A tyrosine sits at one edge of this site on the toxin ParE1, beside a largely helical surface where leucines and alanines lie among charged side chains. The binder is a 66-residue minibinder. All structures and binding outcomes here come from computational prediction, and none has been measured.

Target sequence: MRKPKYKLELLTPAQRELEEIALVHMELVGVESARKITDRIYNALDHLRSHPNMGIACIDKMLRSESYRMLICGHYLCFYRLLGETIFVYHIVDGRANYTRLLADLPMQGESND

Starting binder: MSMTKEELKAFLRSRLSPRQFRLFIGPYGDELEEIARNGGEEAVREYLRKNSTRSFRWLFKKVLKN

Here is the predicted structure of the unmutated complex.
């Protein structure tokens, strides 16, 4: 049995985004599709508790300097970073949609100026 | 002891946003209605406690908070 090293926390925006993904799948395909997609995304994120660097570093220099990474799950993108003992998931977005606006809201720390 | 379908829906709506209510009642509604009919609010709460570790555990916690 594997013991994960880190905790996983979905912040409120990410929780709402996963809820929206499930609702879209439920309306367009059905309840089972909604369960499958949300379980697949959550399980991929849960794996970060043992493999925090499994995602890719962000291309944007500012995001990369703040340790943001992106986990790709199908066509969904999960933006996260490790702070202390916790992996925080900030956004879960459709990679085919215009998500750039959401990335502007990611928190930045002042220490990065050094 | 028993909880009707409408009482169950009122219980959930008082604790969830409209979008969260739809997400909750879709996958779990039929099972919860049977549980509510057979064992009332306490049976519903016990079911939610047992299932709070699923992908949407924040919704289960939100329903149980009050």
């Amino acid at each position: 049995m594997r013991k994960p090293k880190y905790k996983l926390e979905l912040l409120t925006p990410a929780q709402r985004e996963l809820e929206e993904i499930a609702l879209v799948h439920m309306e367009l395909v059905g309840v089972e599709s909604a369960r499958k997609i949300t379980d697949r995304i959550y399980n991929a994120l849960d794996h970060l508790r043992s493999h925090p660097n499994m995602g890719i570093a962000c291309i944007d220099k500012m995001l990369r300097s703040e340790s943001y990474r992106m986990l790709i799950c199908g066509h969904y993108l999960c933006f996260y970073r490790l702070l202390g003992e916790t992996i925080f998931v900030y956004h879960i977005v459709d990679g085919r949609a215009n998500y750039t606006r959401l990335l502007a809201d990611l928190p930045m720390q002042g220490e990065s100026n050094d | 002891m028993s909880m009707t379908k409408e009482e169950l829906k009122a219980f959930l709506r008082s604790r969830l946003s409209p979008r969260q209510f739809r997400l909750f009642i879709g996958p779990y509604g039929d099972e919860l209605e049977e549980i509510a009919r057979n064992g009332g609010e306490e049976a519903v709460r016990e079911y939610l406690r047992k299932n709070s570790t699923r992908s949407f555990r924040w919704l289960f916690k939100k329903v149980l908070k009050n």

Each variant is made from the reference, meaning the best design so far, and compared with it.

The first combines R19A, Q20R and L23M in the binder's second helix, and it is a poorer predicted binder. In the reference, binder R19 forms a salt bridge with target E20, Q20 grazes target E19, and binder L23 rests on the target's E19, A22 and L23. The variant cannot be placed reliably, perhaps partly because alanine cannot make that bridge.

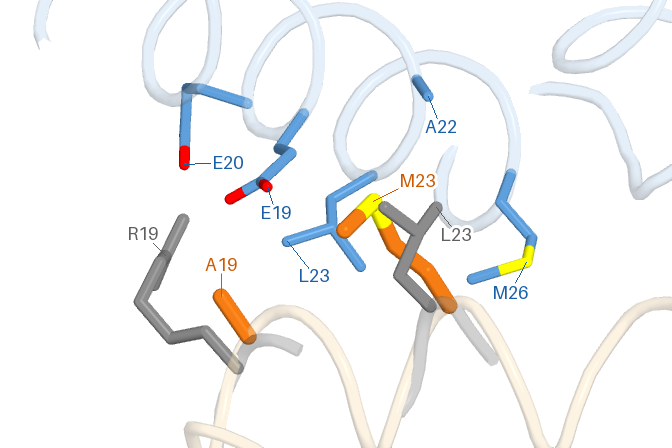
L23M and R19A overlaid on the reference pose near target E19, E20 and L23, with old side chains gray, new ones orange and target residues blue. Only one of the repeated predictions is pictured each time, with dashes for its possible hydrogen bonds; the text counts only contacts that most of the models share.

With Q20M alone, predicted affinity is lower. The glutamine only brushes target E19, yet methionine leaves the binding mode uncertain. The contacts do not explain this.

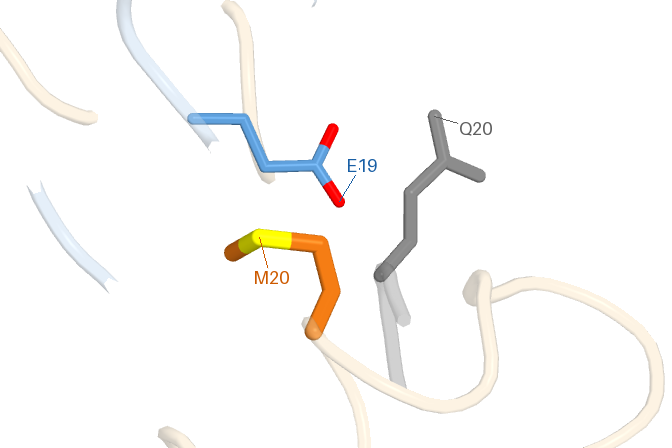
Q20M beside target E19.

F56H with W58T is predicted to be harmful. Binder F56, in a loop, lies against target L18, E19, A22 and T38, while W58, in the fourth helix, covers target L10, Q15 and L18 and hydrogen-bonds to E19. No convincing complex emerges, probably because smaller, more polar side chains cover these leucines poorly.

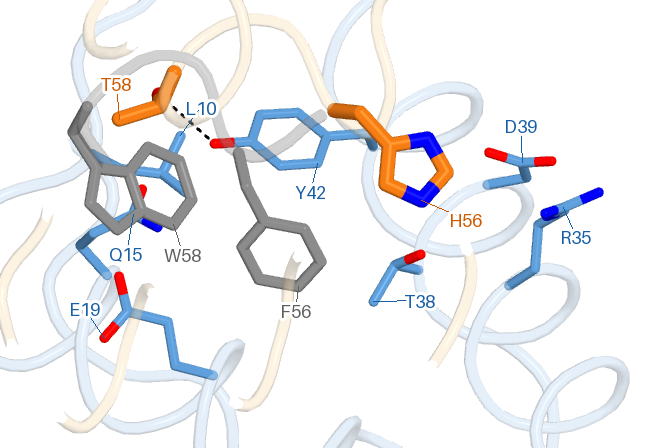
F56H and W58T with target L10, Q15, E19 and T38.

Pairing L23A with F56P has a negative predicted effect. Both original side chains meet target E19 and A22, so shrinking them presumably uncovers a shared patch. The new pose is too uncertain to confirm that.

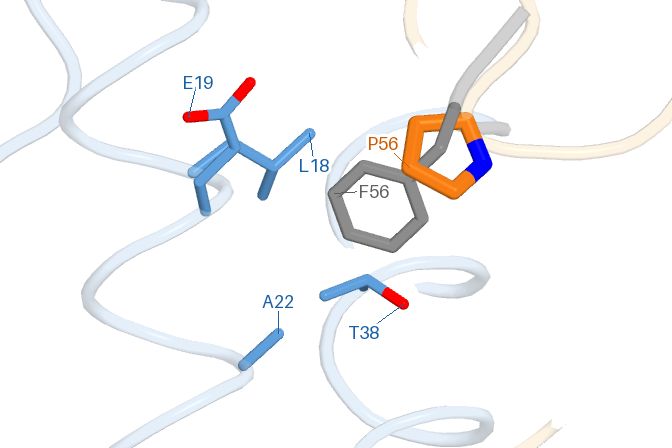
F56P superimposed on the reference pose, with target L18, E19, A22 and T38.

The variant carrying L23A and F56E is predicted to bind worse. It finds no settled position, and glutamate would bring a negative charge up against target L18 and the already acidic E19.

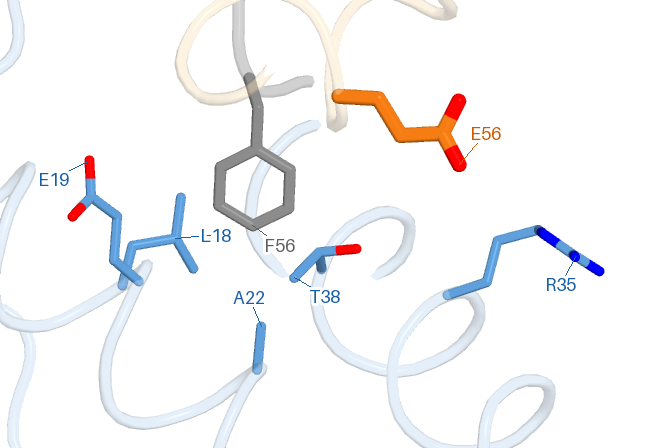
F56E near target L18, E19, A22 and T38.

R22N plus F56R gives a poorer predicted binder. Binder R22, in the second helix, only skims target L23 and M26, so I suspect the loss of the phenyl ring matters more. There are no dependable new contacts to check.

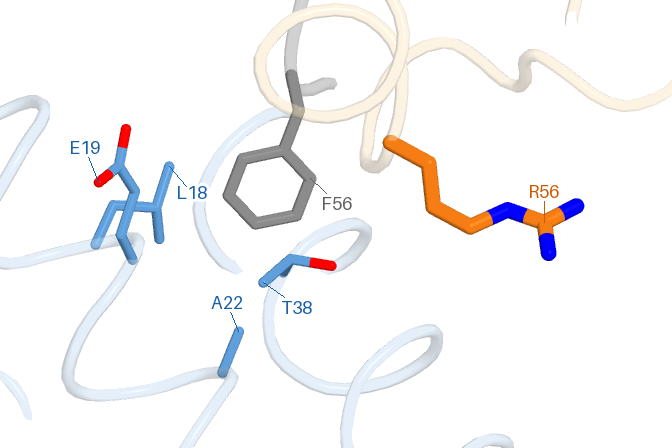
F56R among target L18, E19, A22 and T38.

When Q20M accompanies R57Y, predicted affinity is lower. Binder R57, in the fourth helix, hydrogen-bonds to target Y42, and where its replacement sits is unresolved. Since Q20M is unfavorable alone, this says little about the tyrosine.

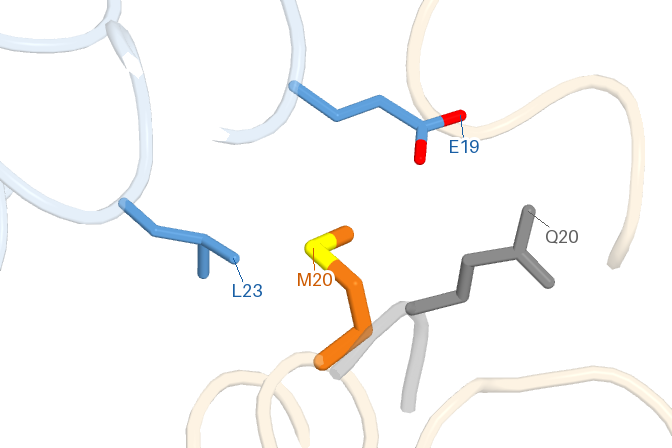
Q20M with target E19 and L23.

Together, Q20D, S55M and W58I are predicted to be harmful. The hydrogen bond from the binder's loop residue S55 to target D39 probably goes, as does the indole over target L10 and L18, and aspartate would sit near target E19. Any of these could account for the ill-defined complex.

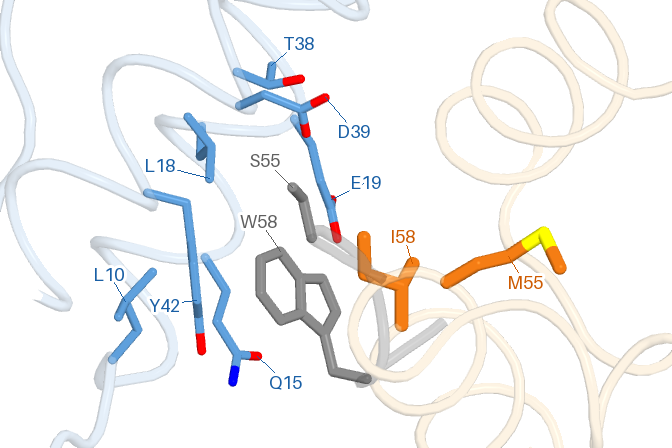
W58I and S55M laid over the reference pose, with target L10, L18, E19 and D39.

For L23Y with R57E, the predicted effect is negative. The docking is doubtful, but tyrosine may be too bulky against target A22 and L23, and glutamate cannot donate a hydrogen bond to target Y42 as arginine can.

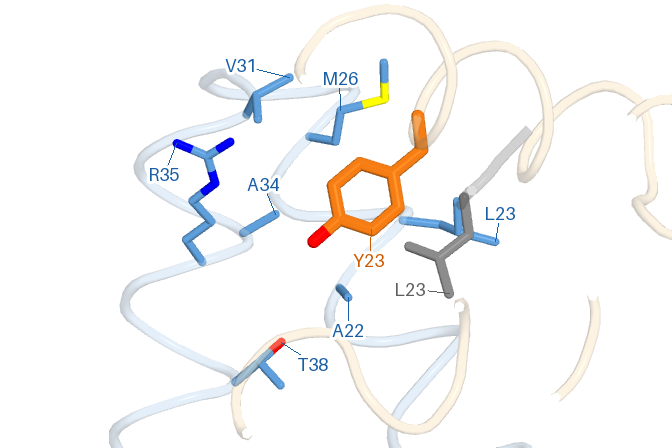
L23Y near target A22, L23 and M26.

L23M and W58N make a poorer predicted binder. Methionine stays hydrophobic, whereas asparagine cannot span target L10, Q15 and L18 as tryptophan does. That seems the likelier cost, though the variant has no trustworthy pose.

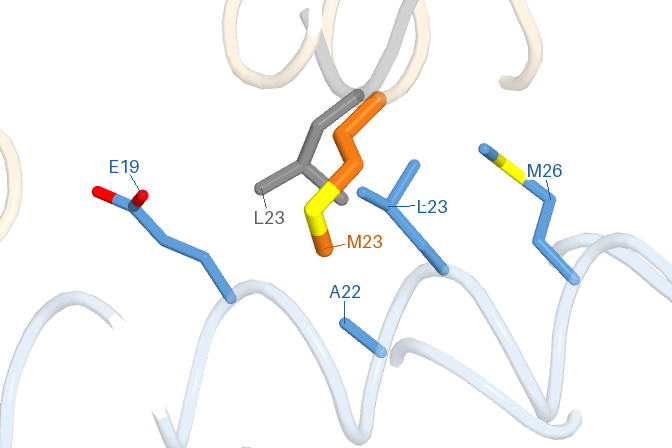
L23M placed on the reference pose, with target E19, A22, L23 and M26.

Combining L23F with S55G lowers predicted affinity. A ring may crowd the leucine's place against target A22 and L23, while glycine loosens the loop and has no hydroxyl for target D39. The binder's placement becomes unclear.

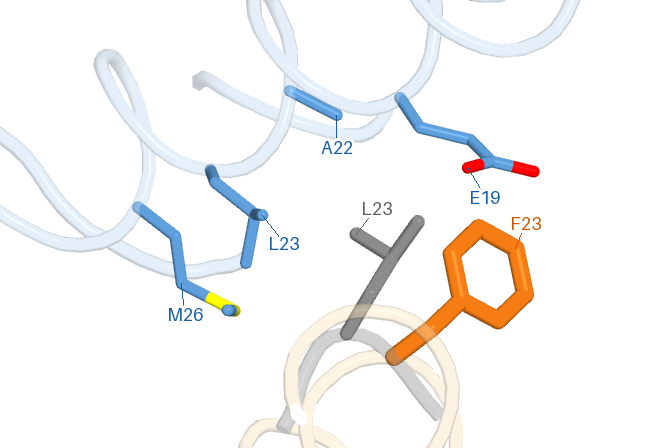
L23F overlaid on the reference pose beside target E19, A22, L23 and M26.

With R57K and L59Y, both in the fourth helix, the design is predicted to bind worse. Lysine may not reproduce arginine's bond to target Y42, and tyrosine adds bulk where binder L59 hardly reaches target E19. Neither idea can be checked without a credible pose.

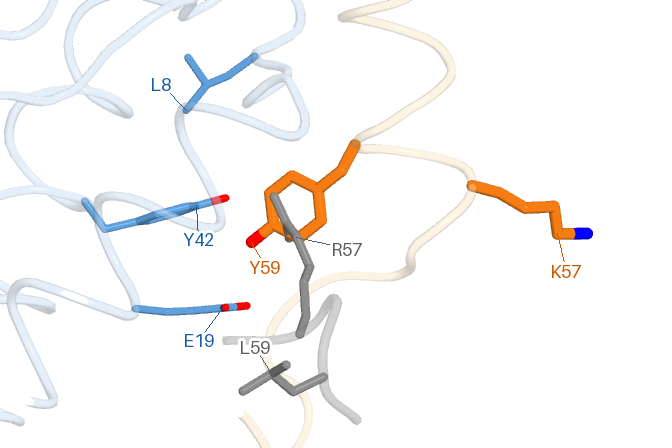
L59Y and R57K superimposed on the reference pose, with target L8, E19 and Y42.

R19F alongside L23Y has a negative predicted effect. Phenylalanine cannot keep the salt bridge to target E20, and both new rings would have to fit around target L23. No well-defined arrangement results.

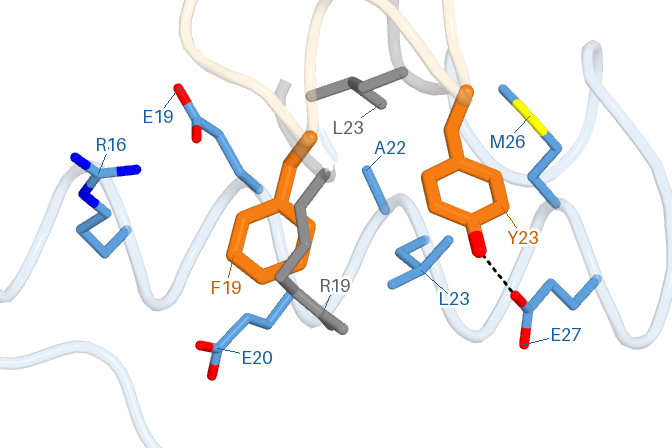
L23Y and R19F near target E19, E20, A22 and L23.

T53D and S55P, both in the loop, give a better predicted binder. Binder T53 has no steady contact, while D53 just reaches target Y42. P55 trades the serine's hydrogen bond to target D39 for packing against Y42, and binder R22 gains a salt bridge to target E27. Proline suits an aromatic face and may stiffen the loop ahead of F56, but the two changes share the credit. Both are carried into the new reference.

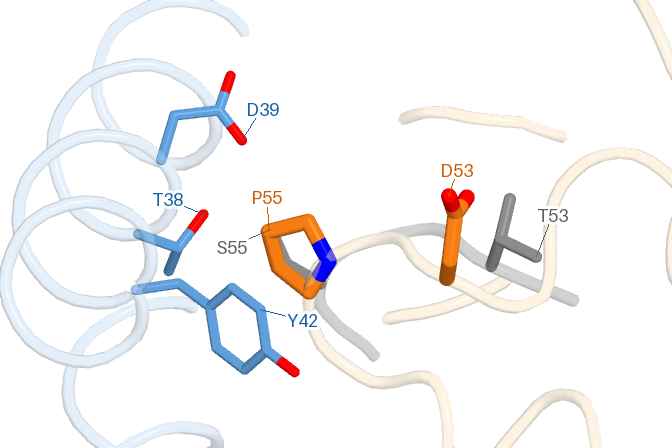
S55P and T53D with target T38, D39 and Y42.

After P55K and L59F, predicted affinity is much lower. Lysine removes the proline ring from target Y42 and probably frees the loop, while phenylalanine enlarges a marginal residue near target E19. The binder no longer docks convincingly.

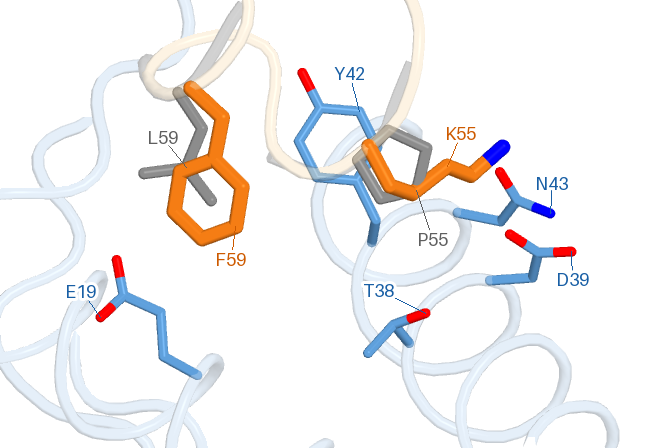
P55K and L59F near target E19, D39 and Y42.

The set L23F, D53T and R54E is predicted to be very harmful. Binder R54, in the loop, lies close to the like-charged target R35, so reversing its charge looks attractive. Any benefit may be outweighed by crowding at binder position 23 or by losing the aspartate near target Y42, but the pose is too unreliable to tell.

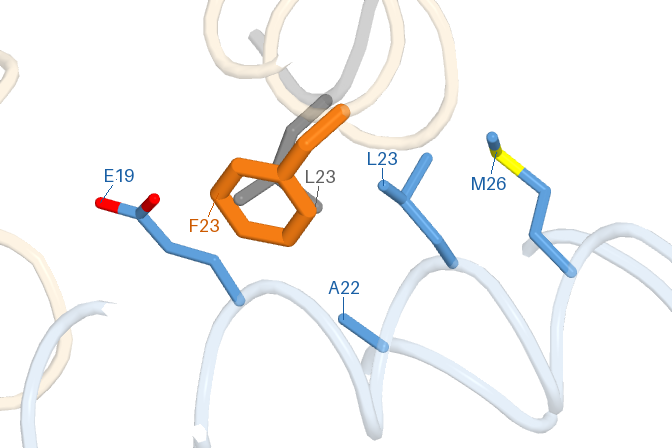
L23F with target E19, A22, L23 and M26.

P27L, alone in the second helix, makes a far better predicted binder. Leucine keeps the backbone hydrogen bond to target R35, and binder P55 actually loses its packing against target Y42, so the contacts do not readily explain the gain. Replacing proline may regularize the helix, and leucine suits the nonpolar neighborhood of target M26, V31 and A34. This variant becomes the reference.

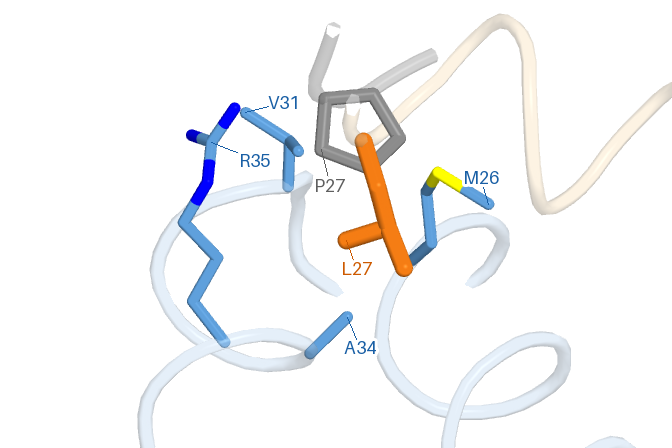
P27L among target M26, V31, A34 and R35.

With L23V, D30A and R57Y, predicted affinity is higher. Binder V23 keeps the leucine's contacts with target E19, A22 and L23, and position 30, in the same helix, has no steady contact before or after. Binder Y57 exchanges arginine's hydrogen bond to target Y42 for packing against that ring, and hydrogen-bonds to the backbone of target L10. Elsewhere, binder L27 gains target A34, P55 regains target Y42, and F56 loses target A22. The tyrosine's double role is a plausible cause, though it is not isolated. All three changes join the reference.

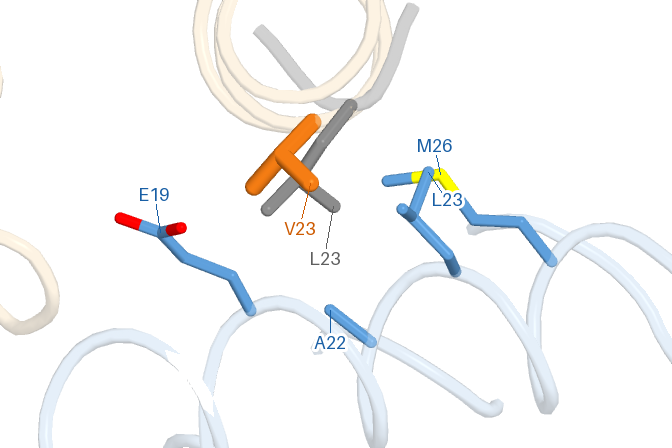
L23V beside target E19, A22, L23 and M26.

For R22Y, F56Y and Y57M, the predicted effect is strongly negative. Binder Y22 keeps the contact with target L23 and adds M26. Binder Y56 stays against target E19 and hydrogen-bonds to its backbone, but leaves target L18 and T38, which binder P55 now touches. M57 holds nothing steadily. Binder D53 gains a backbone hydrogen bond to target Y42, while V23 loses target E19 and L27 loses target M26. The new contacts apparently cannot replace what the original rings at 56 and 57 provide, and the reference stands.

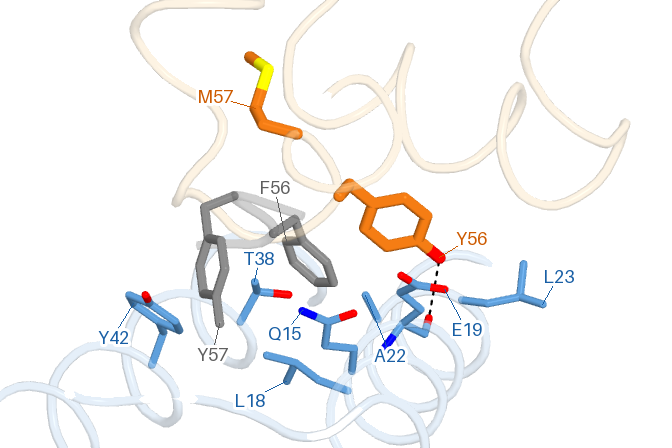
F56Y and Y57M with target L18, E19, T38 and Y42.

The best design overall carries L23V, P27L, D30A, T53D, S55P and R57Y. It is predicted to bind far better than the start, with a confidently modelled interface.

Final binder: MSMTKEELKAFLRSRLSPRQFRVFIGLYGAELEEIARNGGEEAVREYLRKNSDRPFYWLFKKVLKN

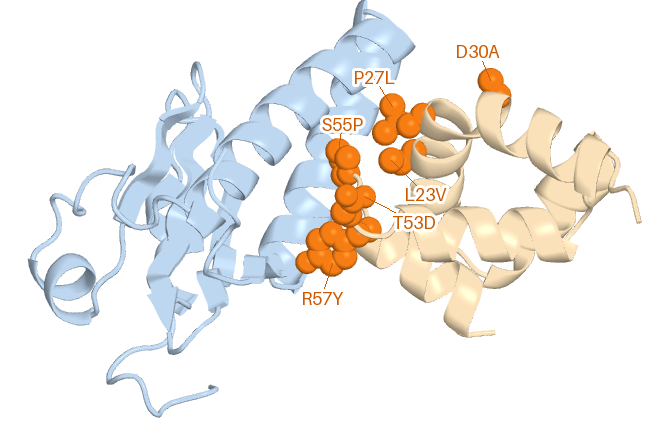
The final complex, with the target pale blue, the binder pale orange and side chains that differ from the start as orange spheres.

The predictions favor a run of aromatic residues on the binder: F56 against target L18, E19 and T38, Y57 linking target Y42 to the L10 backbone, and W58 over target L10, Q15 and L18 with a hydrogen bond to E19. Proline suits position 55 just before them, against target Y42. On the binder's second helix they favor R19 for the salt bridge to target E20, a modest branched aliphatic residue at 23, and leucine at 27 against target M26, A34 and R35. That leucine is the only improvement traced to a single change.

They argue against methionine at binder position 20. They also disfavor replacing F56, even with tyrosine, shrinking W58, and putting alanine, methionine or an aromatic ring at binder position 23, although these warnings all come from combined changes and are less certain.